# Side-chain replacements in a minibinder against a Leptospira SGNH hydrolase

The target, an SGNH hydrolase from Leptospira: MVRYFFAFSLLFLFTSCSVLIKKTYTDYSSSDFECWSGAGYRSSEKFEQYYSLWKTMRGIYREENQRIKTANVVFVGNSLIQLFPIDLMAREFPGAVNRGIGGDITELLLQRIEEDVLSLNPKAIVLEIGGNDLIQGKCLNVIETNFGKILERIYQANPNLKVVILGIPPVRTQSINNVSPALNLTWISIAQGYKNVVFLDNWQWLREKDRPALRQEFWLEKDKIHLNENAYKIWVQKLKPILTPYLQ

The 72-residue starting minibinder: MKKVRTLRKGEKVKLSEIDIDDEVKVKYYGLHYELRKLEDGKVVIRSLEAPSPRVYPPSLSNVIIEVEEDIE

Co-folded model of the target and the binder:
């Protein structure tokens, strides 16, 4: 993979490589779509880069967990969790901790759920994951299997642990929107096997009234995946009644 | 005997209650879904917006969909 971050240094080095790379179709909307069933990301090079950053975040969380020892409420997932505005979370969910890692997928979250989350002995977990699996064009059955294993691990650690699953939201990238409601239905189905797991559907709150797309008031400027603070205020409104009994 | 059943706005369907001989059509969050039940009780979903048969392996059961829109 050619690195774009050398910026302006040499026009000649990377333009031919870009032009010659055959587009791998990860668009679920295409009739030619073939889902990815392999480990990690579809691009092994991008995965190696991401995995290095993932390990860095794991180290930061490990050190913080050793210091704080416990947290009653843990938010975990991908960049949507990681980017939860710090001041908003601290104000509205005092004592809650954030264990989101940008770019995370169900496969990797499964590998870290014990150390990064369960080791804090939480009473409640907020879980949002799966969007990056869709960006990678993963087969839905692979995503479903890993998600089921995450919930099973949480249950085995504490069958009374409250879990709030935040559904994959509508985004500005339409190929993701064409599939994420179906994946959210599988989250609902899996959650119904557990008495202390609830599913909250971002699509009910954030969707355009007449289209399967993210409502403009929730757009993050120039971003096709992430949400603005207006959307996180909706999360606060919906999460607060559920999480308040668990806060200190 | 196969039947095609189109759900209307306000109807609820529990996916476990879909007859194995039925094909159910529903509009869900603006997407056009076609639902079919397998022998093991799982529901296969297919949509116009993501039509490849490799997108939707059977995995659903015991989910209730409340229909928010008429198909037309």
């Amino acid at each position: 993979m050619v690195r774009y971050f050398f910026a302006f240094s040499l026009l000649f080095l990377f333009t031919s490589c870009s032009v010659l790379i055959k587009k791998t179709y990860t668009d679920y909307s295409s009739s030619d779509f073939e889902c990815w069933s392999g480990a990690g990301y579809r691009s092994s090079e991008k995965f190696e880069q991401y995995y290095s950053l993932w390990k860095t975040m794991r180290g930061i969380y490990r050190e913080e967990n050793q210091r704080i020892k416990t947290a009653n409420v843990v938010f975990v997932g991908n960049s949507l969790i990681q980017l939860f505005p710090i001041d908003l979370m601290a104000r509205e969910f005092p004592g809650a901790v954030n264990r989101g890692i940008g770019g995370d997928i169900t496969e990797l979250l499964l590998q870290r759920i014990e150390e990064d989350v369960l080791s804090l002995n939480p009473k409640a977990i907020v879980l949002e994951i799966g969007g990056n699996d869709l960006i990678q064009g993963k087969c839905l059955n692979v995503i479903e299997t890993n998600f089921g294993k995450i919930l099973e691990r949480i249950y085995q650690a504490n069958p009374n642990l409250k879990v709030v699953i935040l559904g994959i939201p509508p985004v500005r990238t339409q190929s993701i929107n064409n599939v994420s409601p179906a994946l959210n239905l599988t989250w609902i189905s899996i959650a119904q096997g557990y008495k202390n797991v609830v599913f909250l559907d971002n699509w009910q709150w954030l969707r355009e009234k007449d289209r399967p797309a993210l409502r403009q008031e929730f757009w993050l400027e120039k971003d096709k995946i992430h949400l603005n603070e207006n959307a996180y205020k909706i999360w606060v409104q919906k999460l607060k009644p559920i999480l308040t009994p668990y806060l200190q | 005997m196969k039947k095609v059943r189109t759900l209307r706005k306000g109807e609820k369907v529990k996916l476990s209650e879909i007859d194995i001989d039925d094909e159910v059509k529903v509009k869900y969050y603006g997407l056009h879904y076609e639902l079919r039940k397998l022998e093991d009780g799982k529901v296969v979903i297919r949509s116009l917006e993501a039509p490849s048969p490799r997108v939707y392996p059977p995995s659903l059961s015991n989910v209730i969909i409340e229909v928010e829109e008429d198909i037309e």

The site centers on a helical stretch of the target that includes Pro181, Ala182, Leu185 and Ser189. Target Leu140 and Glu144 lie to one side, and Asp201, Trp203 and Arg207 to the other. The binder meets this surface with strands and loops. All structures here are computed, as is every judgment of whether binding rises, falls or holds.

## The binder's contact loops

The first variant combines S52E and L60R, and its predicted verdict is beneficial. Binder Ser52 had hydrogen-bonded to the backbone of target Phe33, whereas Glu52 rests on target Leu140. Binder Leu60 had touched target Leu185 and Thr186; Arg60 instead forms a salt bridge with target Glu144, bonds through its backbone to Ser189 and lies against Ile190. The new charge pair plausibly helps, though neither replacement is tested alone. Both carry forward in the running best.

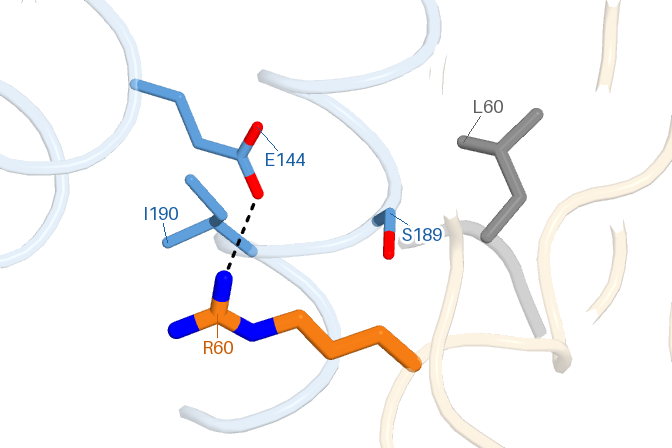
L60R near target Glu144, Ser189 and Ile190, with the old binder laid onto the new pose, the old side chain gray, the new one orange and target residues blue. Here and below, any dashes link polar atoms that lie close in one sampled model; the text counts only contacts that most of the models share.

For Y29W with A50V, the computed call is far worse. In the running best, binder Tyr29 hydrogen-bonds to target Asp201 and nestles against Trp203, Gln204 and Arg207, while binder Ala50 touches target Asn178 and Val179. Both replacements add bulk, but the variant cannot be placed reliably on the target, so the cause stays open.

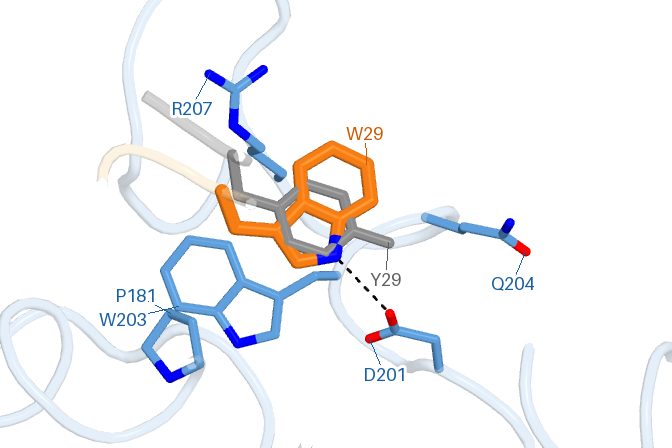
Y29W with target Pro181, Asp201, Trp203, Gln204 and Arg207.

With A50V and V63Q applied, binding is presumably much reduced. Binder Val50 keeps target Val179 but loses Asn178. Binder Gln63 gains a hydrogen bond to target Ser189, yet gives up valine's contact with Ile188 and its backbone bond to Gln192. Binder Tyr29 also loses its backbone bond to target Arg207, suggesting that the disturbance spreads.

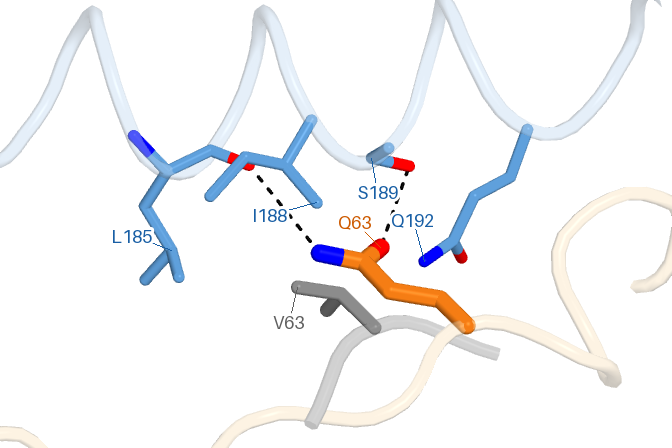
V63Q with target Leu185, Ile188, Ser189 and Gln192.

## The flanks at target Leu140 and Arg207

The variant carrying E49Y and R54I is predicted to be strongly detrimental. Binder Tyr49 touches target Asn178, as the glutamate did. Binder Arg54, on a strand, lies against target Leu140 and pairs with Glu144 in the running best; Ile54 keeps Leu140 and adds Ala182 but cannot form the salt bridge. Either replacement could be responsible.

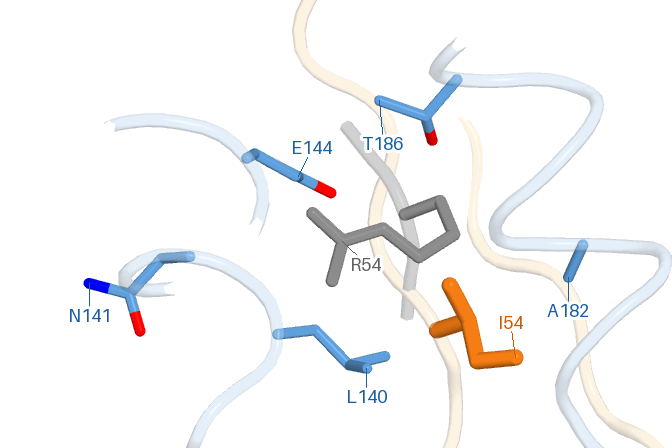
R54I with target Leu140, Asn141, Glu144, Ala182 and Thr186.

Pairing E52N with R54I gives a predicted call of far worse. Binder Asn52 leaves target Leu140 and hydrogen-bonds to the backbone of target Tyr28, while Ile54 makes the same trade as before. Its presence in both variants casts suspicion on isoleucine without isolating it.

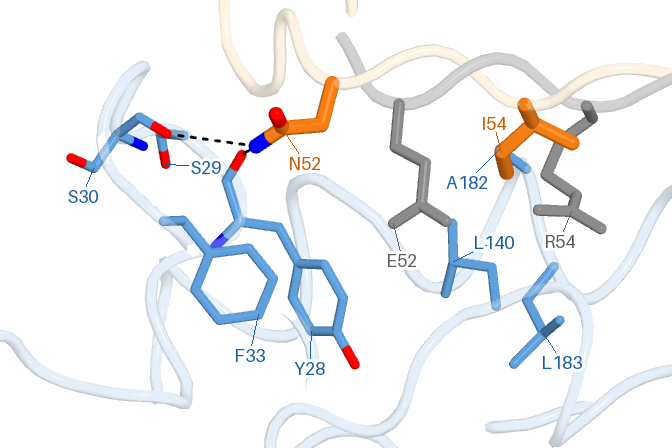
R54I and E52N with target Tyr28, Ser29, Ser30, Phe33, Leu140, Ala182 and Leu183.

With Y29E and A50S, binding is expected to fall sharply. No trustworthy complex emerges. Glutamate removes the ring at binder position 29 and would bring negative charge near target Asp201, a plausible penalty. Serine also puts a polar group where binder Ala50 meets target Val179.

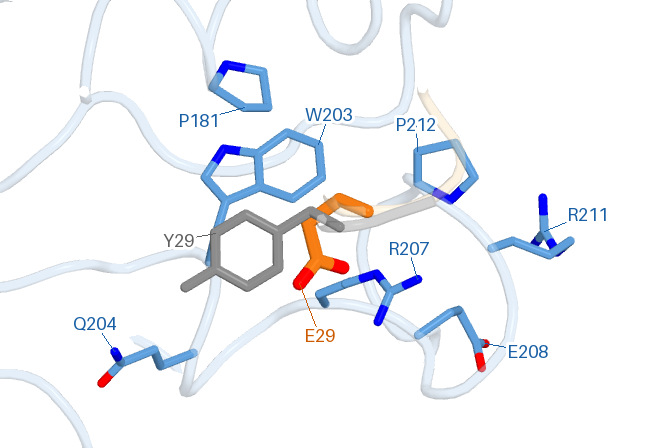
Y29E, laid onto the earlier design's pose, with target Pro181, Trp203, Gln204, Arg207, Glu208, Arg211 and Pro212.

For E52D plus E69R, the computed verdict is strongly detrimental. The binder's position becomes uncertain, leaving only inference. The shorter Asp52 may not reach target Leu140, and reversing the charge of binder Glu69 would turn its salt bridge with target Arg207 into repulsion.

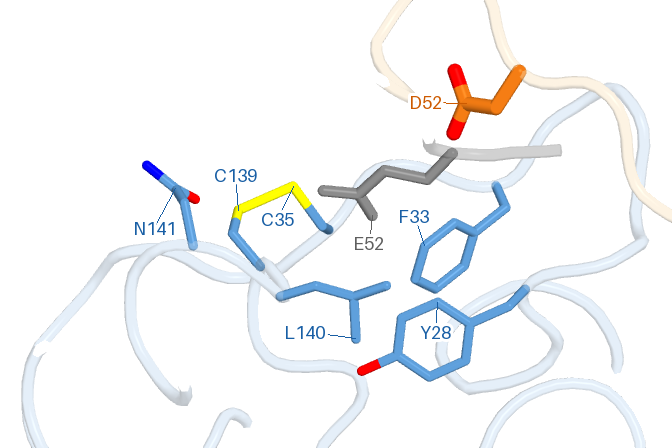
E52D, laid onto the earlier design's pose, with target Tyr28, Phe33, Cys35, Cys139, Leu140 and Asn141.

Y29W with R54F draws a predicted call of worse. Binder Trp29 retains tyrosine's contacts, including the Asp201 hydrogen bond, and adds target Pro181, so tryptophan can be accommodated. Binder Phe54 touches target Leu140, Ala182 and Leu183 but forfeits the Glu144 salt bridge. These contacts do not settle which replacement is costly.

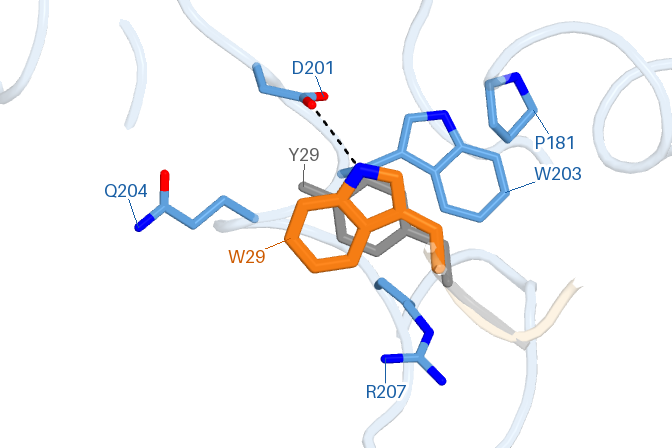
Y29W with target Pro181, Asp201, Trp203, Gln204 and Arg207.

## Around target Pro181 and Leu185

With I45F and I65T in place, binding is presumably much weaker. On the binder's strands, Ile45 only grazes target Leu185, while Ile65 sits against it. The variant has no dependable modelled placement. A larger ring may crowd this spot, or the smaller, polar threonine may cover the leucine poorly.

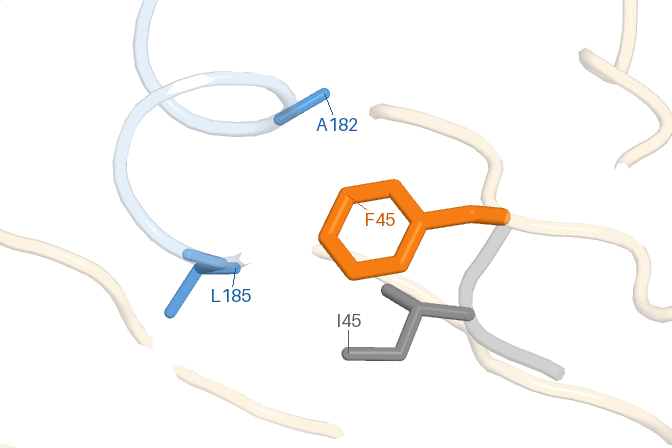
I45F with target Ala182 and Leu185.

The Y29H and S59E variant is predicted to be inconsequential, and is not kept. Binder His29 preserves the hydrogen bond to target Asp201 and touches Pro181, Trp203 and Gln204, though it loses Arg207. Binder position 59 makes no lasting contact before or after. A smaller ring that donates a hydrogen bond seems an adequate substitute.

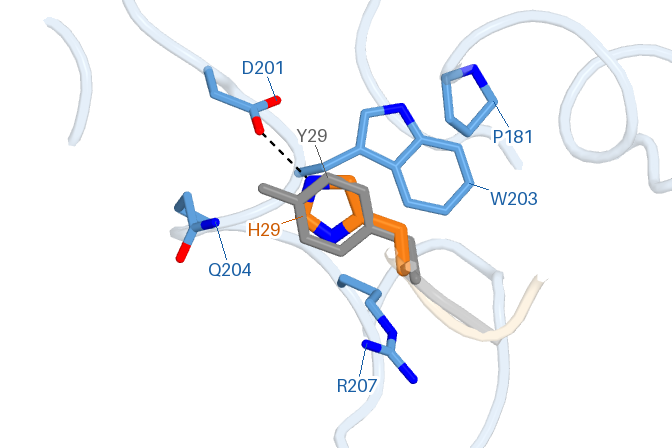
Y29H with target Pro181, Asp201, Trp203, Gln204 and Arg207.

For L31Y with Y33H, the computed call is far worse. Binder Leu31 normally fits among target Asn178, Pro181 and Pro212, and binder Tyr33, on the same strand, hydrogen-bonds to the backbone of target Ala182. The variant's binding mode is unresolved; Tyr31 may be too large, or His33 too short.

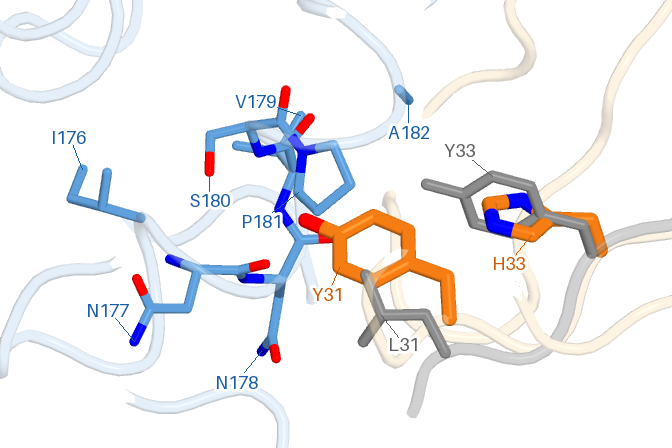
L31Y and Y33H, laid onto the earlier design's pose, with target Ile176, Asn177, Asn178, Val179, Ser180, Pro181 and Ala182.

## The binder's 51–56 segment and the facing surfaces

With P51K and R54M applied, binding is presumably enhanced. Binder Pro51 only skimmed the target, whereas Lys51 forms a backbone-to-backbone hydrogen bond with target Tyr28 and touches Ser29 and Ser30. Unlike proline, lysine has a backbone NH to offer. Binder Met54 drops the Glu144 salt bridge and spreads over target Leu140, Ala182, Leu183 and Thr186, while binder Glu52 gains target Cys35 and Cys139.

That salt bridge is therefore dispensable in this combination. Flexible methionine may fit better than isoleucine or phenylalanine, although the partner replacements differ. This variant becomes the running best.

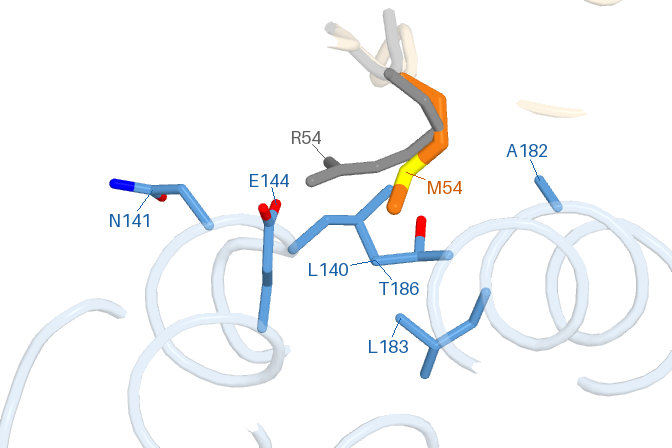
R54M with target Leu140, Asn141, Glu144, Ala182, Leu183 and Thr186.

The variant with I20L and Y56F earns a predicted verdict of beneficial. Binder position 20 has no sustained target contact with either residue. Lacking a hydroxyl, binder Phe56 loses tyrosine's hydrogen bonds to target Ala182 and Thr186, but stays against Leu185 and Thr186 and adds Ser189. A nonpolar ring may settle better here, though an indirect effect of Leu20 is possible. Both replacements join the running best.

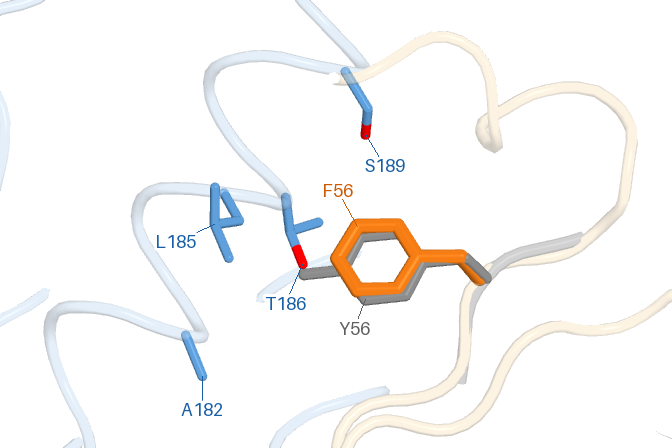
Y56F with target Ala182, Leu185, Thr186 and Ser189.

For G30I with K51H, the predicted call is far worse. Binder Ile30 touches target Arg207, Asp210, Arg211 and Pro212, where glycine hardly made contact, and binder His51 keeps the backbone bond to target Tyr28. However, binder Tyr28 loses target Pro181 and Leu185, and binder Tyr29 loses its backbone bond to Arg207. Added bulk at position 30 may displace these neighbors.

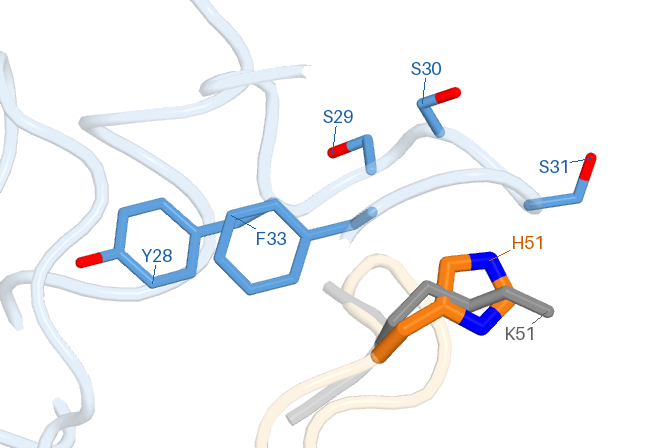
K51H with target Tyr28, Ser29, Ser30, Ser31 and Phe33.

With L31N and I65Y, binding is expected to drop steeply. The model finds no convincing arrangement. Binder Asn31 would offer a polar amide to target Pro181 and Pro212, and binder Tyr65 a much larger side chain to Leu185. Either could spoil an aliphatic fit.

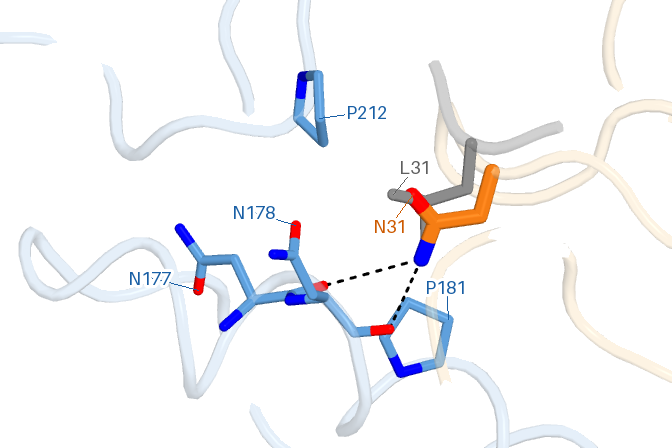
L31N with target Asn177, Asn178, Pro181 and Pro212.

For E52F with I65A, the computed verdict is strongly detrimental. Binder Phe52 still touches target Leu140 but loses glutamate's hydrogen bond to that residue's backbone, along with Cys35 and Cys139. Binder Ala65 falls short of target Leu185. Both losses plausibly contribute.

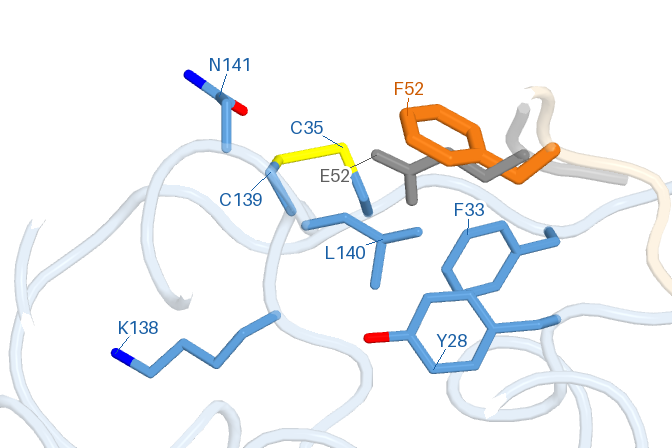
E52F with target Tyr28, Phe33, Cys35, Lys138, Cys139, Leu140 and Asn141.

## What the target wants

The overall best design carries I20L, P51K, S52E, R54M, Y56F and L60R. It has a confidently modelled interface and is predicted to bind far better than the start.

Its sequence: MKKVRTLRKGEKVKLSEIDLDDEVKVKYYGLHYELRKLEDGKVVIRSLEAKEPMVFPPSRSNVIIEVEEDIE

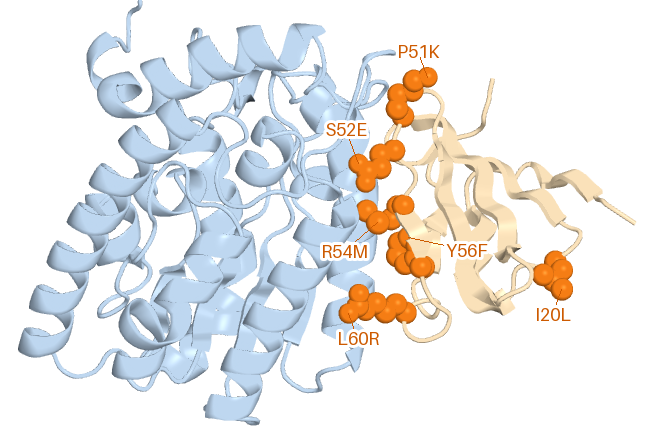
The whole final complex, with the target pale blue, the binder pale orange and side chains that differ from the start as orange spheres.

The predictions favor nonpolar cover for the target's central helix and nearby Leu140, supplied by binder Tyr28, Leu31, Met54, Phe56, Val63 and Ile65. They also favor well-placed polar partners. Binder position 29 suits a hydrogen-bonding ring, tyrosine or histidine, facing target Asp201. Binder Tyr33, Lys51 and Glu52 bond to the target backbone at Ala182, Tyr28 and Leu140 respectively, while binder Arg60 and Glu69 pair with target Glu144 and Arg207.

Because replacements came in pairs, the warnings are tentative. The predictions favor leaving binder Gly30 and Ala50 small, keeping Leu31 and Ile65 at their present size and character, and retaining Glu52 over asparagine, aspartate or phenylalanine. They discourage isoleucine or phenylalanine at 54, negative charge facing target Asp201, positive charge facing target Arg207, and new contacts gained at the expense of established ones.